Side-chain replacements in a minibinder designed against Gp23

Target sequence, Gp23 (possibly a single domain): MNILEVTQKLSQLKKQKSEVIAKQQLIQKQAKQYEGTDPVALKESAKELLYWLDVEQEVNREIKKFIKLSKLEEMKHVKKEASLH

Starting binder, 67 residues: MSKKEKEKLREKILDLLALALAKMPSEEFQRVLLKFIDKRDEEGGYEDSIAYFEKQLEKFEEKKKKK

Folding the sequences together gives this model.
């Protein structure tokens, strides 16, 4: 995978992360109506929130993976440049 | 960690999330959630993230009492 492909994948993952965080924010906003009145709905909101937190964790892992790949490609470039000099 | 132990920790997280949803201002909660996710991704982090979350709720409740 070349540096252009890694950069495109990182952009896609960052967009996915933004969408996941927006879902979490919506859950938080909606859950405020349950404060002190509907503990069952509040617990269900917590379950939904945990689902999206798990998704965020997976997206974060993929972002870290592609950042690592980007650094490896960069190090290959630096090594090539050093050997030419 | 056993399946039973993971389920027990999951229920504790859900109780903490429900408390934070009810009590914590959205902006503060967002900052806590960012750190919580980072801690879960670390080795041994499931328990460490719970401990972090419990501490943040404790701090929030103490701050609210002091005004």
């Amino acid at each position: 995978m070349n540096i252009l492909e890694v950069t495109q994948k990182l952009s896609q993952l960052k967009k996915q992360k933004s969408e996941v965080i927006a879902k979490q924010q919506l859950i938080q906003k909606q859950a405020k109506q349950y404060e002190g009145t509907d503990p069952v709905a509040l617990k269900e909101s917590a379950k939904e929130l945990l689902y999206w937190l798990d998704v965020e964790q997976e997206v974060n892992r993929e972002i870290k993976k592609f950042i690592k790949l980007s650094k490896l490609e960069e190090m290959k470039h630096v090594k090539k440049e050093a050997s030419l000099h | 960690m056993s399946k039973k132990e993971k389920e027990k920790l999951r229920e504790k997280i859900l109780d903490l999330l429900a408390l934070a949803l009810a009590k914590m201002p959205s902006e503060e909660f967002q900052r806590v959630l960012l750190k919580f996710i980072d801690k879960r991704d670390e080795e041994g982090g499931y328990e460490d993230s719970i401990a972090y979350f419990e501490k943040q709720l404790e701090k929030f409740e103490e701050k609210k009492k002091k005004k």

The site lay along two target helices. Target Ala46, Leu49, Leu50 and Leu53 formed a nonpolar strip, met by binder residues including Leu14, Leu17, Leu21, Phe29, Leu33, Phe36 and Ile37. Around it the target was polar, with Gln25, Gln28 and Lys32 on one helix and Lys43, Asp54, Gln57, Arg61 and Lys64 on the other.

All structures and binding effects were computed, not measured, and may be mistaken. Each variant was made from and compared with the template, meaning the best design up to that point.

1. K23T with F36R was expected to hurt binding severely. The variant could not be placed reliably on the target. In the template, binder Lys23 had only grazed target Lys32, while binder Phe36 rested on target Leu53. A charged arginine plausibly suited that nonpolar surface poorly, although the two effects were not separated.

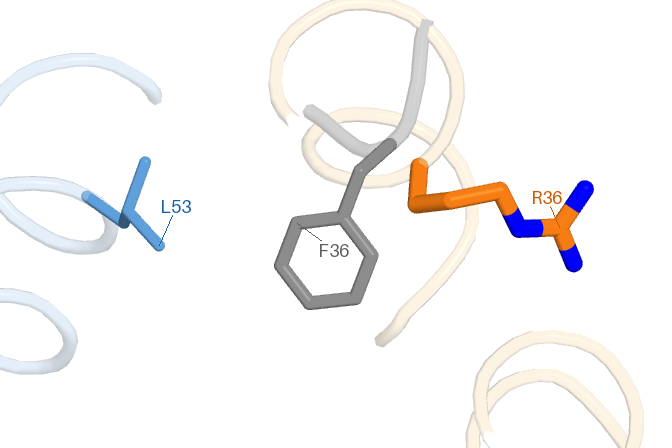
F36R beside target Leu53, with the old side chain in gray, the new one in orange and the target in blue. Throughout, dashed lines are the polar contacts of just the one model drawn; the text follows the consensus of the predictions, so the two can differ.

2. K12R with Q30M was expected to make little difference, and the template was kept. Binder position 12 had no lasting contact with either side chain. Binder Met30 lay against target Gln25 and Gln28, giving up the glutamine's hydrogen bond to Gln28, so packing may have compensated for the lost bond.

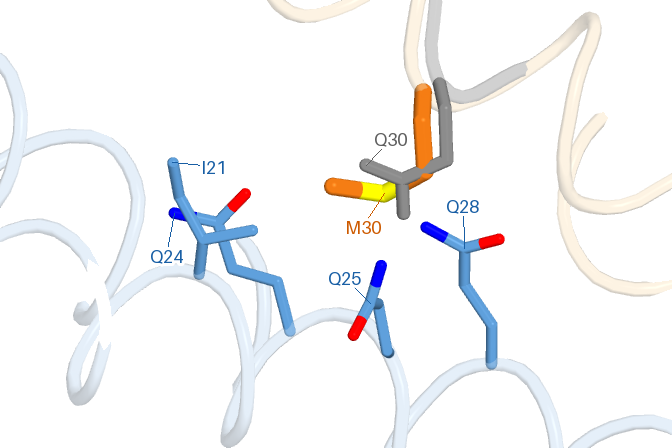
Q30M with target Ile21, Gln24, Gln25 and Gln28.

3. Together, L21G and M24Q were expected to hurt greatly. No dependable complex emerged. Binder Leu21, in helix 1, had sat between the target helices among Gln28, Ala31, Ser45, Ala46 and Leu49. Glycine would leave that space empty and could also loosen the helix. Binder Met24, in the following loop, had bonded to target Lys32 through a backbone hydrogen bond, which glutamine could in principle retain.

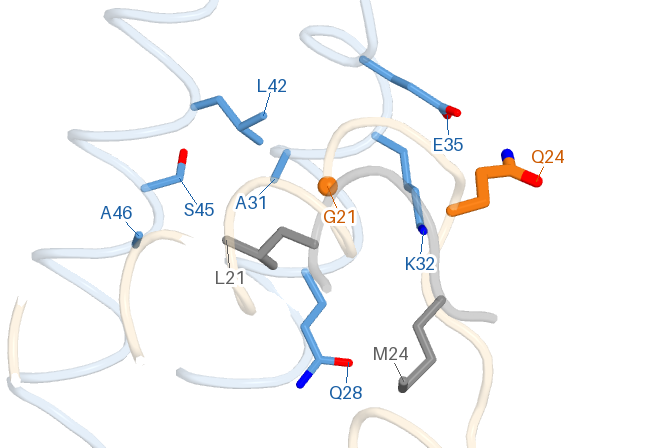
L21G and M24Q, laid onto the template's pose, near target Gln28, Ala31, Lys32 and Ala46.

4. L21W with F29L was also expected to hurt greatly, and again the binding position was uncertain. Binder Leu21 and Phe29 had both touched target Gln28 and Leu49. Tryptophan may have overfilled the space between the target helices, while the smaller leucine may have covered less than the phenyl ring had.

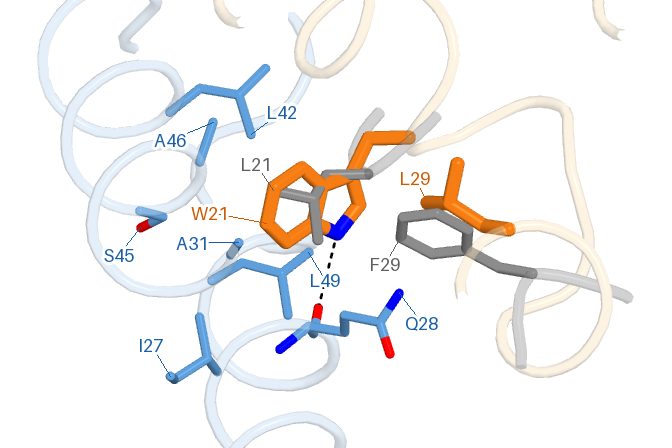
L21W and F29L with target Gln28, Ala31, Ala46 and Leu49.

5. The pair A22L and L33S was expected to hurt. Binder Leu22 made fuller contact with target Glu35 and Leu42 than alanine had, and binder Ser33 still touched target Leu53. However, the backbone hydrogen bond of binder Leu21 moved from target Lys32 to Gln28, and binder Met24 lost its bond to that lysine. Added bulk may have shifted helix 1, or the small, polar serine may have covered the target leucine poorly.

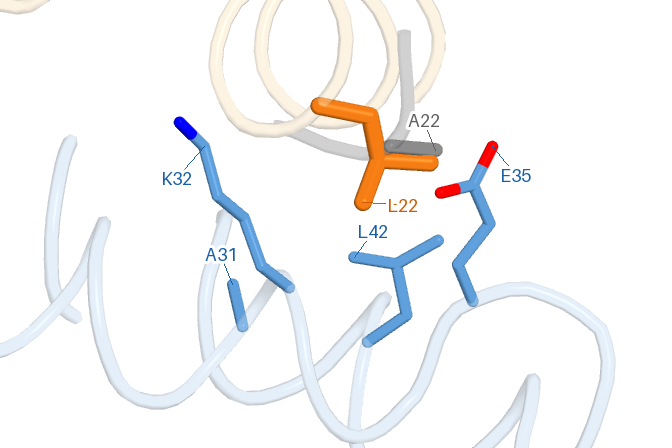
A22L with target Ala31, Lys32, Glu35 and Leu42.

6. Q30F with D41N was expected to hurt substantially, and gave no trustworthy placement. Both replacements changed polar contacts of helix 2. Phenylalanine could not reproduce the hydrogen bond from binder Gln30 to target Gln28, and neutral asparagine could not reproduce the salt bridges from binder Asp41 to target Arg61 and Lys64. Variant 2 had tolerated losing that hydrogen bond, leaving the lost charge or the bulky ring as likelier causes.

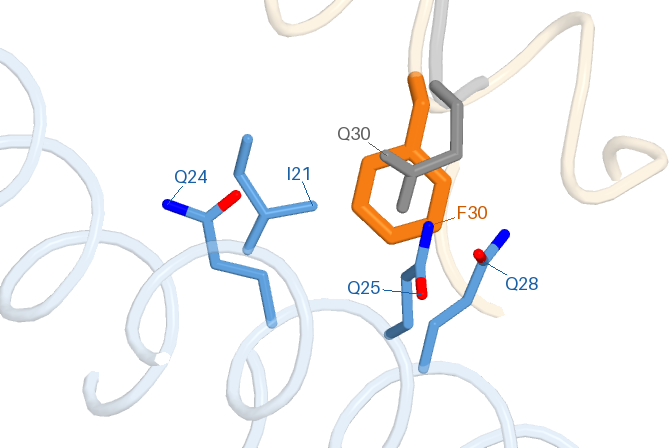
Q30F with target Ile21, Gln24, Gln25 and Gln28.

7. For K35E with I37V, no appreciable change was expected, and the variant was not adopted. The charge reversal at binder position 35 involved no persistent target contact. Binder Val37 kept the isoleucine's contacts with target Leu53 and Gln57 and added Glu56, suggesting that a smaller branched side chain was sufficient.

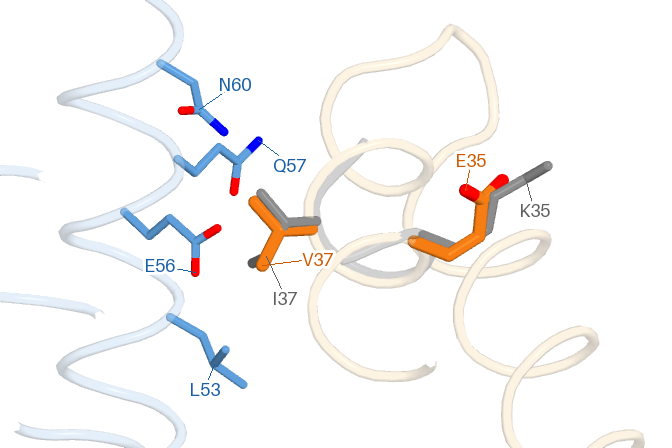
I37V and K35E, with target Leu53, Glu56, Gln57 and Asn60.

8. K23R with F36L was expected to hurt severely. Binder Arg23 stayed peripheral, brushing target Glu35, while binder Leu36 scarcely reached target Leu53. Binder Leu17 also lost contact with target Ala46, and binder Leu21 its backbone bond to target Lys32. Taken with variant 1, this suggested that position 36 needed a large ring, although position 23 had changed both times.

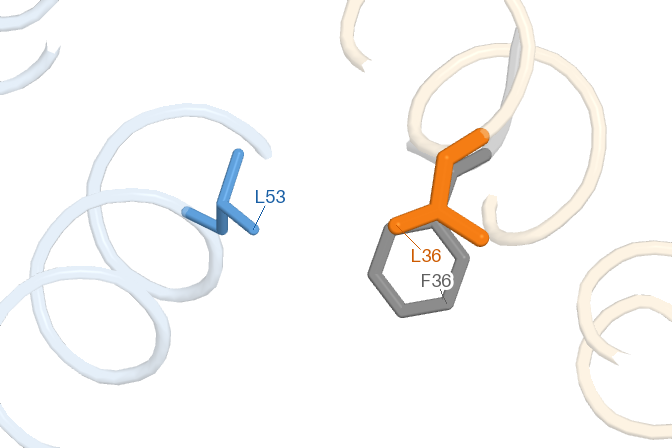
F36L beside target Leu53.

9. L14I with I37V was expected to help. Binder Ile14, in helix 1, retained contact with target Lys43, Lys47 and Leu50 but not Ala46, and binder Val37 again reached target Glu56. Binder Arg10 gained a salt bridge to target Asp54. Since I37V had appeared in a neutral variant, the altered branching at position 14 may have seated helix 1 better, but it was not tested alone. Both replacements entered the template.

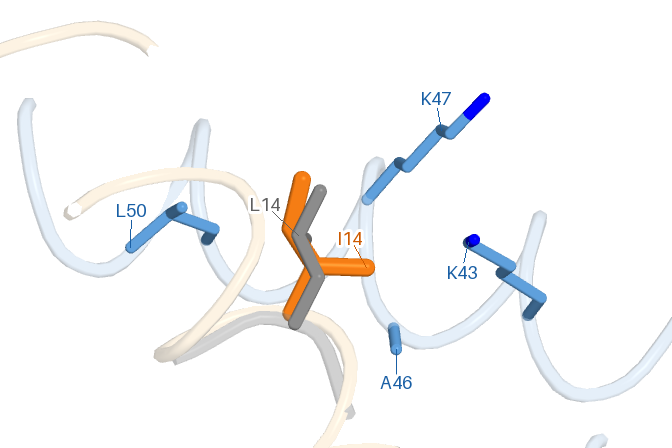
L14I with target Lys43, Ala46, Lys47 and Leu50.

10. Combining R10H and I14S was expected to hurt. Binder His10 still touched target Leu50 but formed no salt bridge to Asp54. Binder Ser14 kept only target Lys43, losing Lys47 and Leu50. Serine was probably too small and polar to cover that surface, and the lost charge pair may have added to the cost.

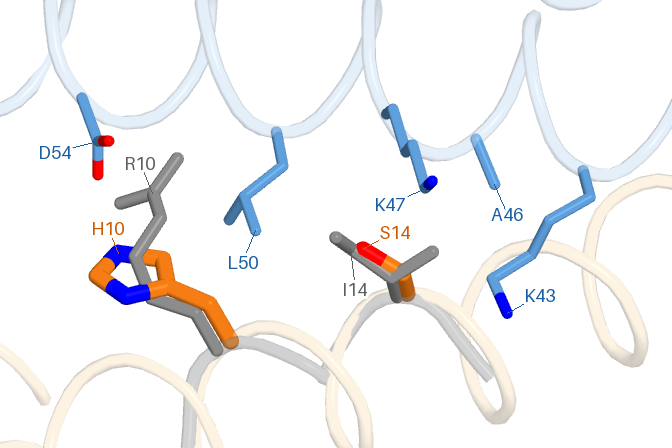
I14S and R10H with target Lys43, Lys47, Leu50 and Asp54.

11. E11K with Q30E was expected to leave binding about the same, so the template stood. Binder Glu11 had only skimmed target Lys43 in this template, and lysine made no regular contact. Binder Glu30 lost the glutamine's hydrogen bond to target Gln25 and lay loosely near Gln25 and Gln28. These edge contacts apparently contributed little here.

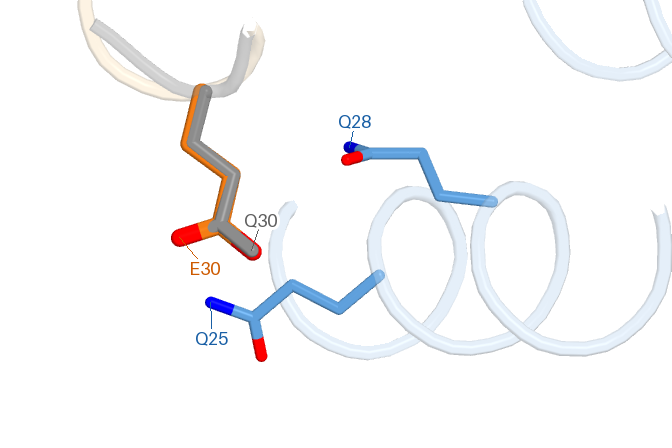
Q30E with target Gln25 and Gln28.

12. S26D with F29Y was expected to hurt greatly. Yet binder Asp26 gained a salt bridge to target Lys32, and binder Tyr29 remained against target Gln28 and Leu49. Farther along, target Gln57 exchanged packing with binder Asp41 for a backbone hydrogen bond with binder Arg40. These contacts did not explain the result, though a cost of burying the tyrosine hydroxyl was one possibility.

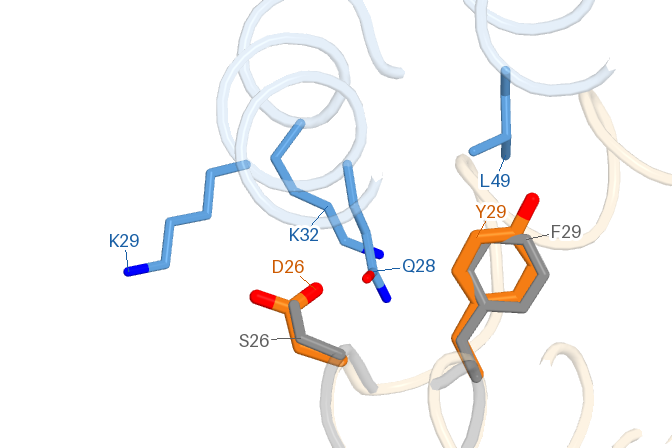
F29Y and S26D with target Gln28, Lys29, Lys32 and Leu49.

13. The replacements Q30R and F53L were expected to help. Where binder Gln30 had engaged target Gln25, arginine formed hydrogen bonds to target Gln24 and Gln28, plausibly through its longer reach and multiple donor groups. Binder Phe36 gained contact with target Leu50, while binder Leu17 lost target Ala46. Binder position 53, in helix 3, had no sustained target contact before or after, but could have acted through the fold. This variant became the template.

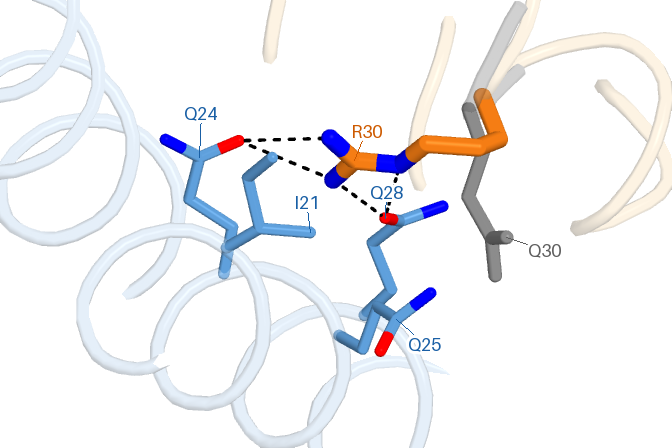
Q30R with target Ile21, Gln24, Gln25 and Gln28.

14. A18E with F29D was expected to hurt severely. Binder Glu18 met target Leu42 and Lys43 more fully than alanine had, but binder Asp29 lost the ring's contacts with target Gln28 and Leu49. Binder Glu11, Met24 and Leu33 also lost their links to target Lys43, Lys32 and Leu49, respectively. A short, charged side chain at position 29 probably left nonpolar surface uncovered.

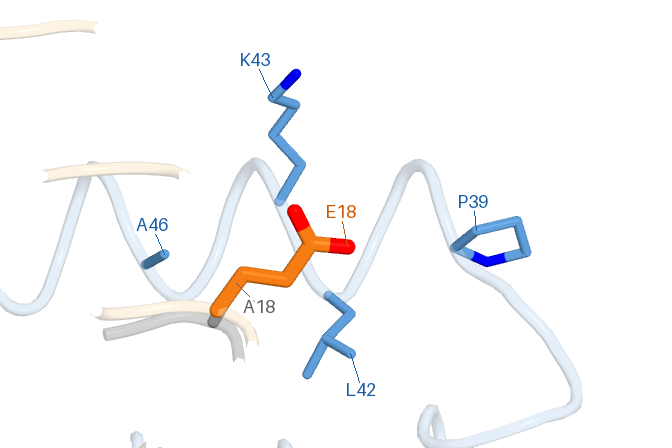
A18E with target Pro39, Leu42, Lys43 and Ala46.

15. Pairing E11H with F29N was likewise expected to hurt greatly. Binder His11 lacked the salt bridge that glutamate made to target Lys43 in this template. Binder Asn29 hardly reached target Gln28 and lost Leu49. Because position 11 had accepted lysine in variant 11, removal of the ring seemed the likelier cause.

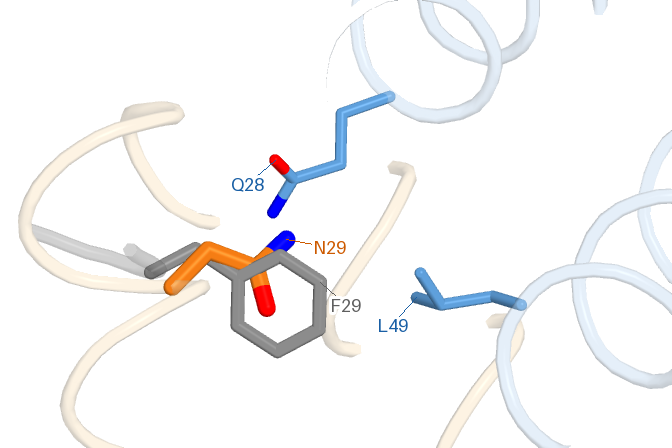
F29N with target Gln28 and Leu49.

16. R10W with A22R was expected to hurt substantially. Binder Trp10 kept target Leu50 but lost the salt bridge to Asp54, and binder Arg22 lay against target Leu42 instead of Glu35. Binder Ala18 gained contact with target Lys43, but binder Glu11, Ile14 and Leu21 parted from target Lys43, Leu50 and Ala46, respectively. Bulky replacements toward both ends of helix 1 may have displaced it.

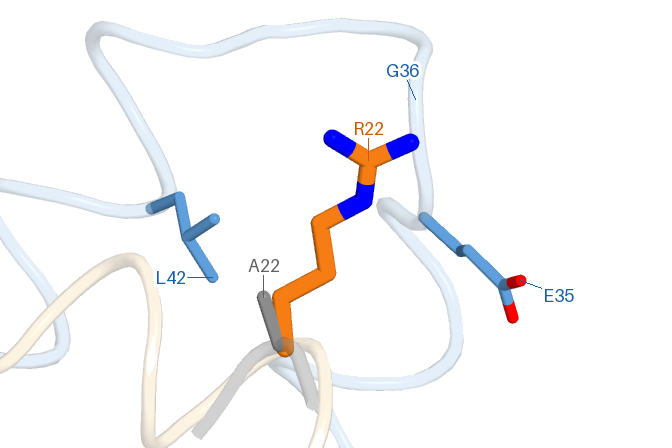
A22R with target Glu35, Gly36 and Leu42.

17. R10H with F36W was expected neither to help nor to hurt, and was not carried forward. Binder Trp36 covered target Leu50 and Leu53 as phenylalanine had, consistent with a preference for a large ring. Binder His10 lost the salt bridge to target Asp54, and binder Ile14 and Leu17 lost target Leu50. Either these contacts were dispensable or the larger ring offset their loss.

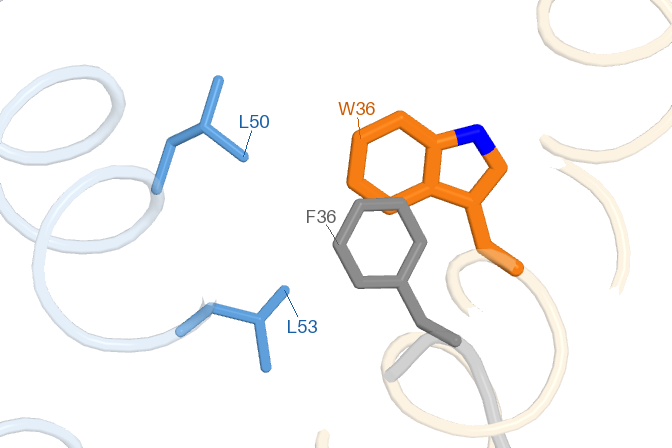
F36W with target Leu50 and Leu53.

18. R10K with L21P was expected to hurt. Binder Lys10 retained the charge but lost target Leu50 and Asp54. Binder Pro21 touched only target Gln28 and Ala31, no longer spanning both helices. Binder Leu34 gained target Leu53, Glu56 and Gln57, while binder Ile14 and Phe36 lost target Leu50. Proline, which lacks a backbone hydrogen-bond donor, may have distorted helix 1 and tilted the binder.

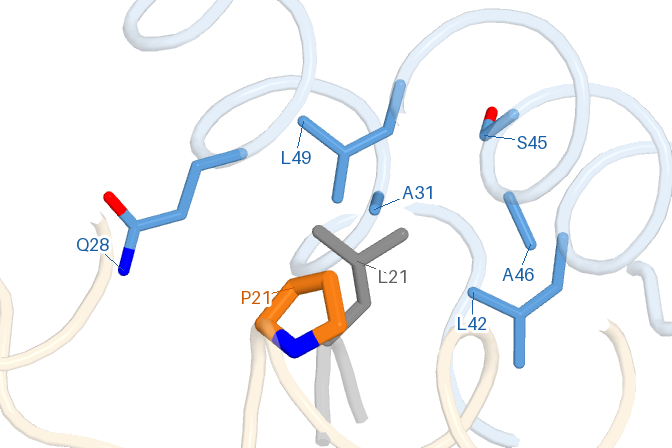
L21P with target Gln28, Ala31, Leu42, Ser45, Ala46 and Leu49.

The best design was variant 13, carrying L14I, Q30R, I37V and F53L. It was predicted to bind better than the starting design, and its interface was modelled with confidence.

Final binder: MSKKEKEKLREKIIDLLALALAKMPSEEFRRVLLKFVDKRDEEGGYEDSIAYLEKQLEKFEEKKKKK

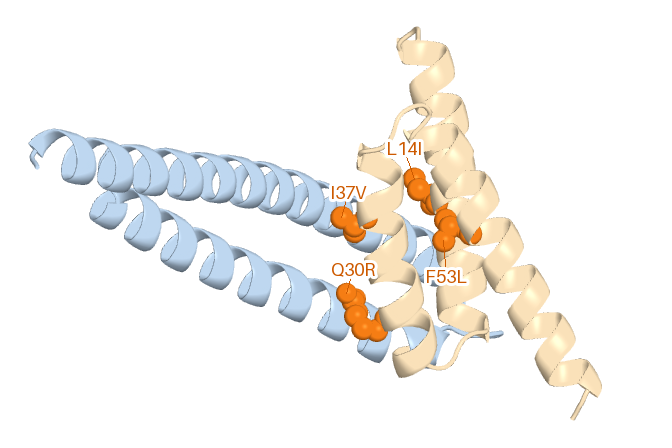
The final complex, with the target in pale blue, the binder in pale orange and side chains that differ from the start as orange spheres.

Overall, the predictions favored close-fitting nonpolar side chains over the target's leucine-rich strip, although paired replacements made each positional preference an inference. On the binder, this meant isoleucine at 14 against target Leu50, leucine at 21 between the target helices, and phenylalanine at 29 against target Gln28 and Leu49. Target Leu53 was best served by leucine at binder position 33, a large aromatic ring at 36, and valine or isoleucine at 37.

Around the strip, the favored design placed binder Arg30 by target Gln24 and Gln28, binder Arg10 and Arg40 by target Asp54, binder Glu11 and Asp15 by target Lys43, and binder Asp41 by target Arg61 and Lys64. Binder positions 10, 11 and 30 tolerated some variation. The predictions disfavored variants with serine at 14 or 33, glycine, proline or tryptophan at 21, added bulk at 22, arginine or leucine at 36, asparagine at 41, or any tested replacement at 29, even when new contacts formed elsewhere.